Q: What surface of the target does the binder cover?

A: A mostly helical face of an Smr domain-containing protein from a Planctomycetota bacterium, where an exposed tryptophan and phenylalanine lie among charged side chains.

Q: The target's sequence is: MARGKQDRPWEAQLRVDLHGKNRETAIWATKQAVFDARRRGFTRLEVIVGRGLGTQDGKAILKPVVEKWLHGPEARAAGVRDAQPGPGGGTFRVSVTPPERTVGGS

The starting design, an 80-residue minibinder, is: SKEAFLAIAAEARRLLASGGFSPLTQDELRFLISFAETEAARIEAEEEGEEEEEEEGEEGNYNELISLMRKTIRRIEREA

Predicted complex (target, then binder):
């Protein structure tokens, strides 16, 4: 990781947009995105819960629910290594456990 | 309905027991089972107790969620 240059932008490899979903469906979609990332070998997942700082609607309800799940034991067991708020406050930057390389580097 | 979630959990358990899947897919099946059984238990508790939290689109809530969970099962079946 070339962190000596500057704060290198975090780059999502996979995005899941939870816009318009209710709480249970949003949690399910987040779980599925974590598994999709693991299946594809992606480690950087962006979860979109809402946009437009200073404007409130049903998306504000999703943010605390999704955040709670991302930091909970189920997410950890599913492969979430870390979850941080993204810039602007309408996203989460999720680090997903990388797959094991079975062939090794011989 | 809770019966649908229980049926999803039962199907996922049958798939897991068949042993034809990668460790990642087995892990996904275990989480699907847990999710479905948790949702069924929540519905059961609502039927016996408080149900005020089931407002706002609960009809659409369960149907869409069940559809998405069934899609996951079908994907896993096709991958086998």
């Amino acid at each position: 990781m070339a962190r000596g240059k500057q704060d290198r932008p975090w780059e999502a490899q996979l995005r899941v947009d939870l816009h318009g979903k209710n709480r249970e469906t949003a949690i399910w979609a987040t779980k599925q995105a974590v598994f999709d990332a693991r299946r594809r070998g992606f480690t950087r997942l962006e979860v979109i819960v809402g946009r437009g700082l200073g404007t409130q609607d049903g998306k504000a309800i999703l943010k605390p629910v999704v955040e709670k799940w991302l930091h909970g034991p189920e997410a950890r067991a599913a492969g979430v290594r870390d979850a941080q708020p993204g810039p602007g406050g309408g996203t989460f930057r999720v680090s997903v456990t990388p797959p094991e390389r079975t062939v090794g580097g011989s | 309905s809770k019966e649908a979630f229980l049926a999803i959990a039962a199907e996922a358990r049958r798939l897991l027991a068949s042993g034809g899947f990668s460790p990642l897919t087995q892990d996904e099946l275990r989480f699907l089972i847990s999710f479905a059984e948790t949702e069924a238990a929540r519905i059961e508790a609502e039927e016996e107790g408080e149900e005020e939290e089931e407002e706002e689109g609960e009809e659409g809530n369960y149907n869409e969620l069940i559809s998405l969970m069934r899609k996951t099962i079908r994907r896993i079946e096709r991958e086998a």

How do they meet?

A: Binder helices 2 and 3 surround target W28, and helix 2 also covers target F35. All structures and effects on binding here are computed, so they are plausible estimates rather than measurements. Each mutant is compared with the reference, the best design so far.

Q: Does E to H at position 28 reduce the binder's affinity?

A: Yes, predicted affinity falls sharply. On helix 2, binder E28 rests against target F35, hydrogen-bonds to target Q32 and forms a salt bridge with target R39. Histidine keeps all but the bridge, and binder D27 loses its own bridge to target R38, so weaker charge pairing may contribute.

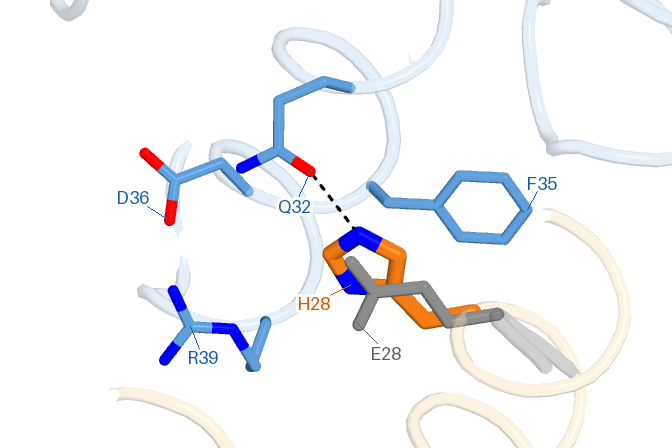
E to H at position 28 near target Q32, F35 and R39, with the old side chain gray, the new one orange and target residues blue. Only one of the repeated predictions is pictured each time, with dashes for its possible hydrogen bonds; some don't hold up in repeat predictions, and the text doesn't count them.

Q: What do F to D at position 35 and T to R at position 38 do to binding?

A: They strengthen predicted binding, and this mutant becomes the reference. On helix 2, the aspartate still touches target W28 and replaces packing against target K31 with a salt bridge. The arginine pairs with target E74, where threonine had no steady contact. Each also sits near a like charge, but attraction may outweigh that. Neither change can be credited alone.

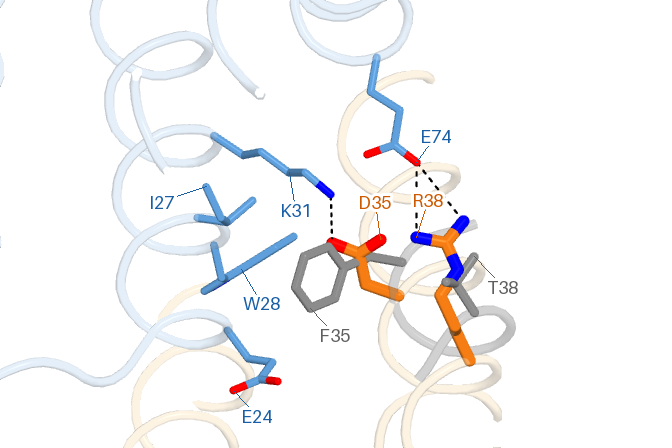
F to D at position 35 and T to R at position 38, near target W28, K31 and E74.

Q: Are R to A at position 42 and L to D at position 68 likely to strengthen binding?

A: No, they are predicted to weaken it. Alanine removes a salt bridge from helix 2 to target E24. On helix 3, leucine lay against target W28, which aspartate only grazes. Either loss could be responsible.

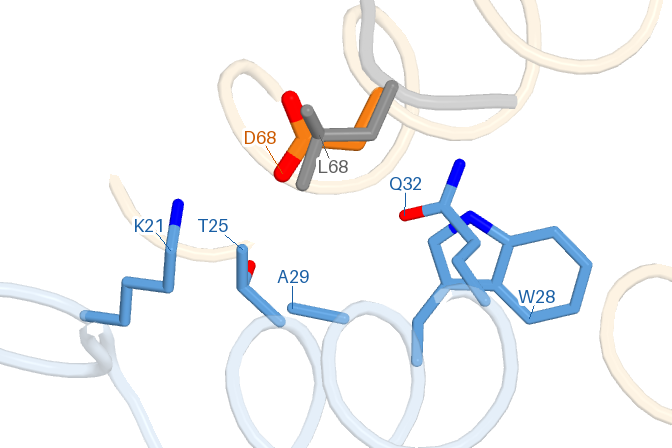
L to D at position 68, near target T25, W28 and Q32.

Q: Do L to I at position 24 and E to R at position 28 reduce affinity?

A: Yes, predicted affinity drops steeply. In the reference, binder L24 on helix 2 lies against target F35, R38 and R39, and binder E28 against target F35. The mutant cannot be placed reliably, so contacts offer no explanation.

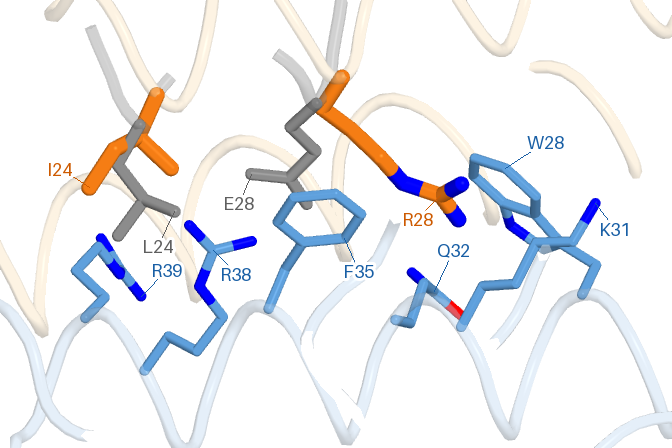
L to I at position 24 and E to R at position 28, overlaid on the reference's pose near target F35, R38 and R39.

Q: What does E to H at position 28 do in the current reference?

A: It greatly weakens modelled binding. Both side chains touch target F35, and histidine adds a hydrogen bond to target R39. Glutamate has no steady salt bridge to lose here, so the contacts leave the drop unexplained.

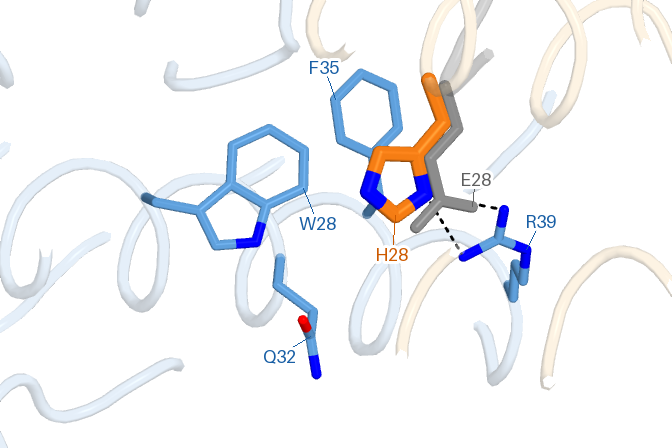
E to H at position 28, near target F35 and R39.

Q: Are E to Y at position 28 and R to Q at position 75 likely to strengthen binding?

A: No, weaker binding is expected. Tyrosine reaches beyond target F35 to target W28, K31 and Q32. On helix 3, glutamine gives up arginine's contact with target R39. Binder L68 also loses target W28, and binder T72 its hydrogen bond to target Q32, suggesting that the ring displaces its neighbours.

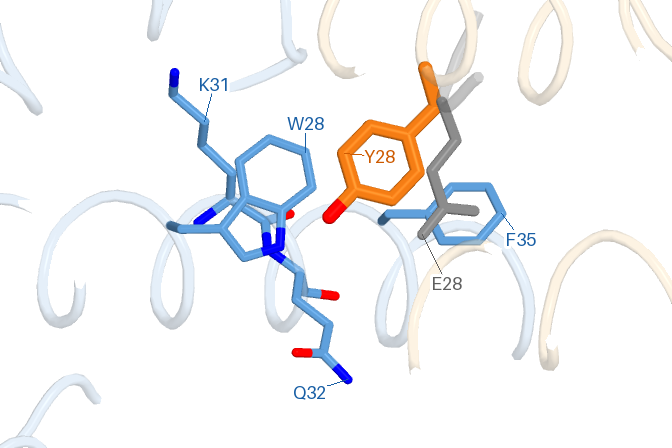
E to Y at position 28, near target W28, K31, Q32 and F35.

Q: Does E to I at position 28 reduce affinity?

A: Yes, computed affinity decreases greatly. No dependable bound arrangement emerges, but a hydrophobic side chain alone seems insufficient, even beside target F35.

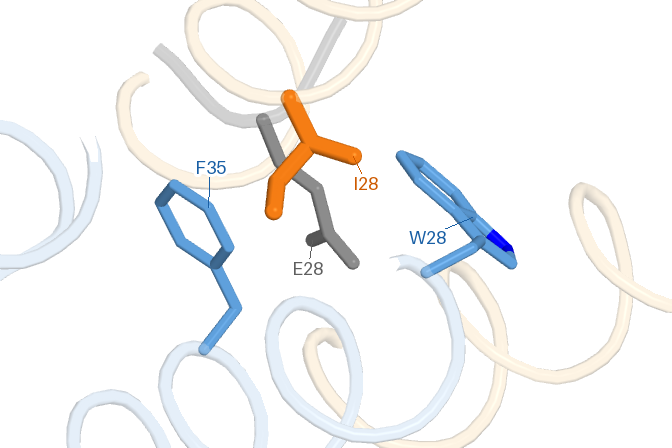
E to I at position 28, overlaid on the reference's pose near target W28 and F35.

Q: What do L to E at position 24 and L to Y at position 65 do to binding?

A: They weaken predicted binding severely. Glutamate still touches target R38 and R39 but trades target F35 for P99. Tyrosine, on helix 3, keeps leucine's contact with target W28, while nearby links to target K21 and N22 disappear. Uncovering target F35 may be costly, though either change could be at fault.

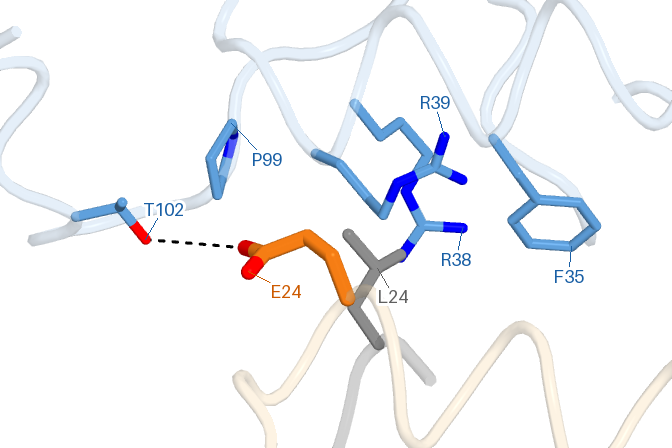
L to E at position 24, near target F35, R38, R39 and P99.

Q: Are L to G at position 24 and E to D at position 28 likely to strengthen binding?

A: No, the prediction is far weaker binding, with no trustworthy placement. Both original residues touch target F35, so removing one side chain and shortening the other plausibly leaves that ring exposed.

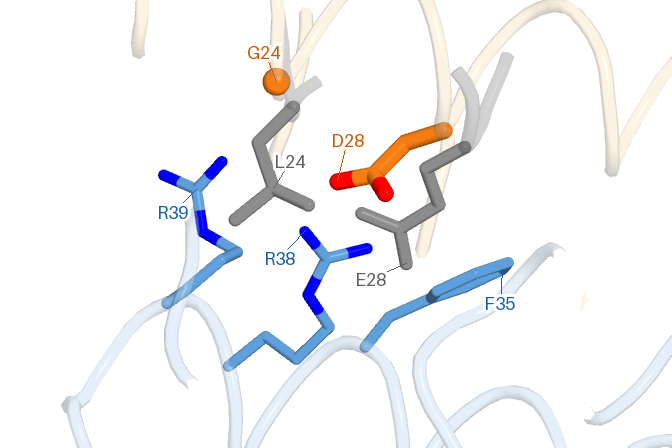
L to G at position 24 and E to D at position 28, near target F35, R38 and R39.

Q: Does D to L at position 27 reduce affinity?

A: No, predicted affinity increases, and this mutant becomes the reference. On helix 2, aspartate touched target F35, whereas leucine also reaches target A77, probably suiting this nonpolar patch better. The gain comes although binder F31 loses target A77 and binder R38 loses its bridge to target E74.

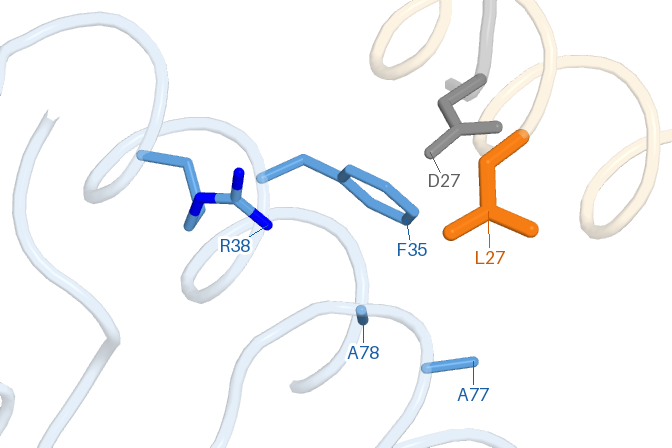
D to L at position 27, near target F35, R38 and A77.

Q: What does T to K at position 72 do to binding?

A: It weakens modelled binding. Lysine, on helix 3, keeps threonine's contact with target W28 and hydrogen bond to target Q32, but brings positive charge near target R39. That repulsion may hurt, as may binder D35 losing contact with target W28.

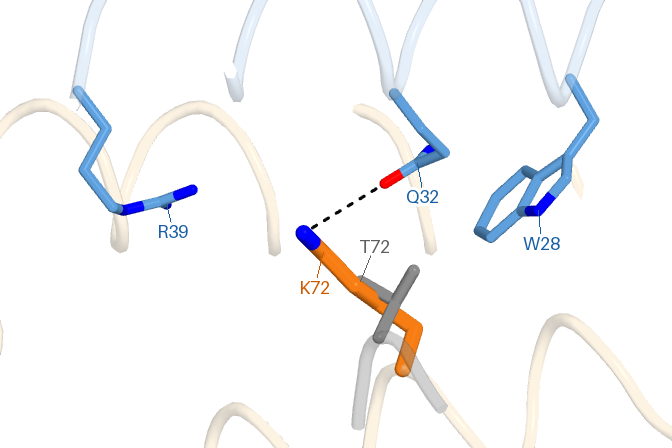
T to K at position 72, near target W28, Q32 and R39.

Q: Is E to P at position 52 likely to strengthen binding?

A: No, it is predicted to be neutral. Proline can disrupt a helix, but neither residue makes steady target contact from this distant part of helix 2.

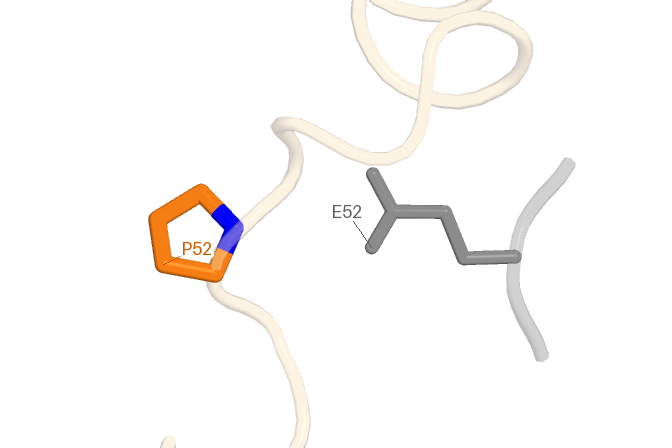
E to P at position 52, with the old binder overlaid on the new pose and no target residue close enough to draw.

Q: Does E to L at position 47 reduce affinity?

A: No, computed affinity seems steady. This helix 2 position has no lasting target contact before or after, so leucine presumably finds nothing there to bury against.

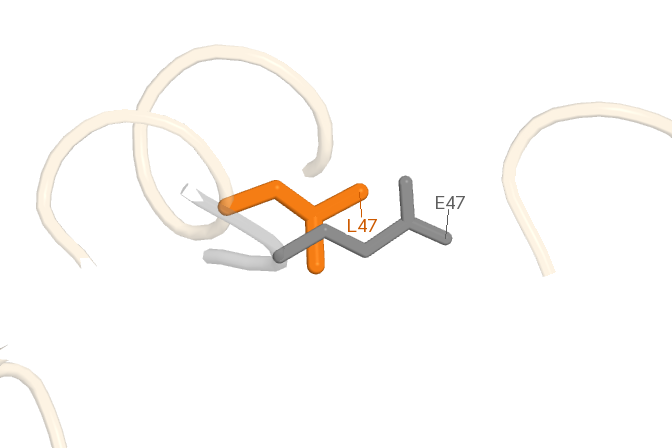
E to L at position 47, with no target residue close enough to draw.

Q: What does E to H at position 28 do now that binder L27 is its neighbour?

A: It weakens predicted binding. Contact with target F35 remains, but glutamate's salt bridge to target R39, present in this reference, becomes a hydrogen bond. That may contribute, though histidine also fares poorly when there is no bridge to lose.

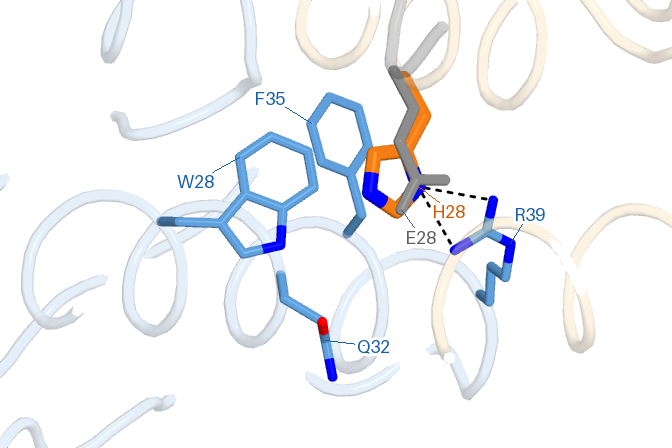
E to H at position 28, near target Q32, F35 and R39.

Q: Are E to H at position 28 and L to M at position 32 likely to strengthen binding?

A: No, much weaker binding is expected. Histidine loses the bridge to target R39 and meets target Q32 and D36. Methionine, also on helix 2, keeps target W28 and adds Q32. The binder shifts, and its L24 leaves target F35 and R38, which may outweigh the new contacts.

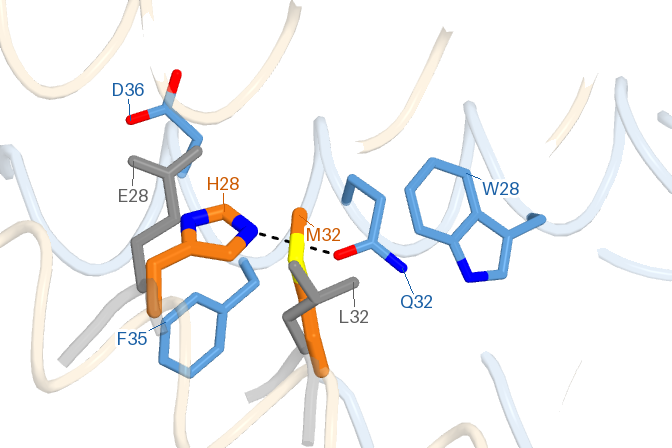
E to H at position 28 and L to M at position 32, with the old binder overlaid on the new pose near target W28, Q32, F35 and D36.

Q: Do L to M at position 32 and T to K at position 72 reduce affinity?

A: Yes, predicted affinity decreases. Methionine touches target W28 as leucine did, while lysine again approaches target R39. Lysine alone is unfavorable too, so it could account for the decline.

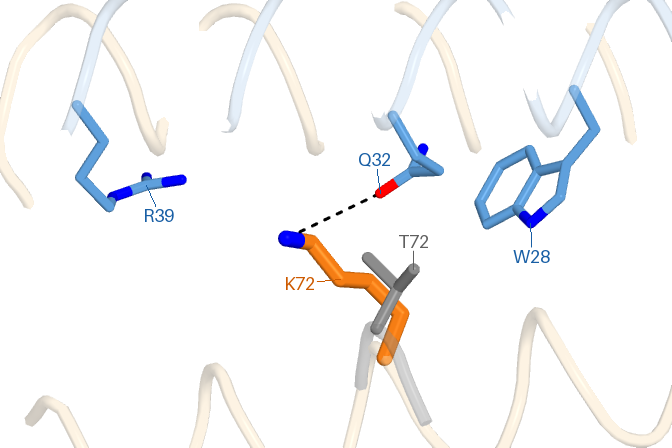
T to K at position 72, near target W28, Q32 and R39.

Q: Which design comes out best?

A: The one carrying D to L at position 27, F to D at position 35 and T to R at position 38, which is predicted to bind far better than the start.

Its sequence is: SKEAFLAIAAEARRLLASGGFSPLTQLELRFLISDAEREAARIEAEEEGEEEEEEEGEEGNYNELISLMRKTIRRIEREA

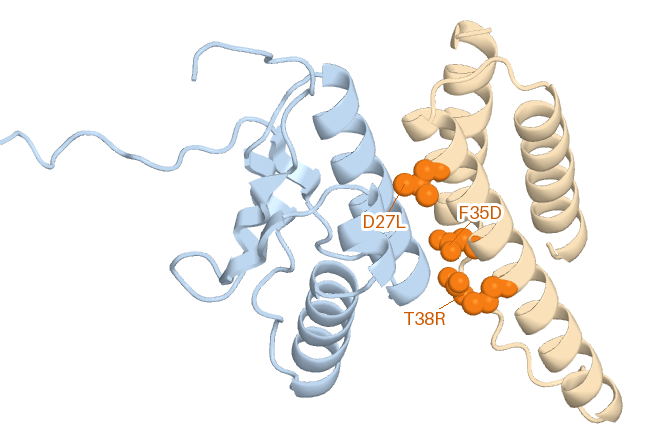
The whole final complex, with the target pale blue, the binder pale orange and side chains that differ from the start as orange spheres.

Q: What does this target want from a binder?

A: The predictions favor nonpolar cover for two aromatic residues: binder L24, L27 and F31 around target F35, and binder L32, L65, L68 and M69 around target W28. At the rim they favor complementary charges, with binder D35, R42 and E64 pairing with target K31, E24 and K21, respectively. Most of these roles are inferred from contacts or paired changes.

They also favor keeping glutamate at binder position 28, beside target F35 and R39, and the small, neutral threonine at position 72. The changes away from the interface offer nothing notable. Avoid adding positive charge near target R39 or stripping leucines from either aromatic patch.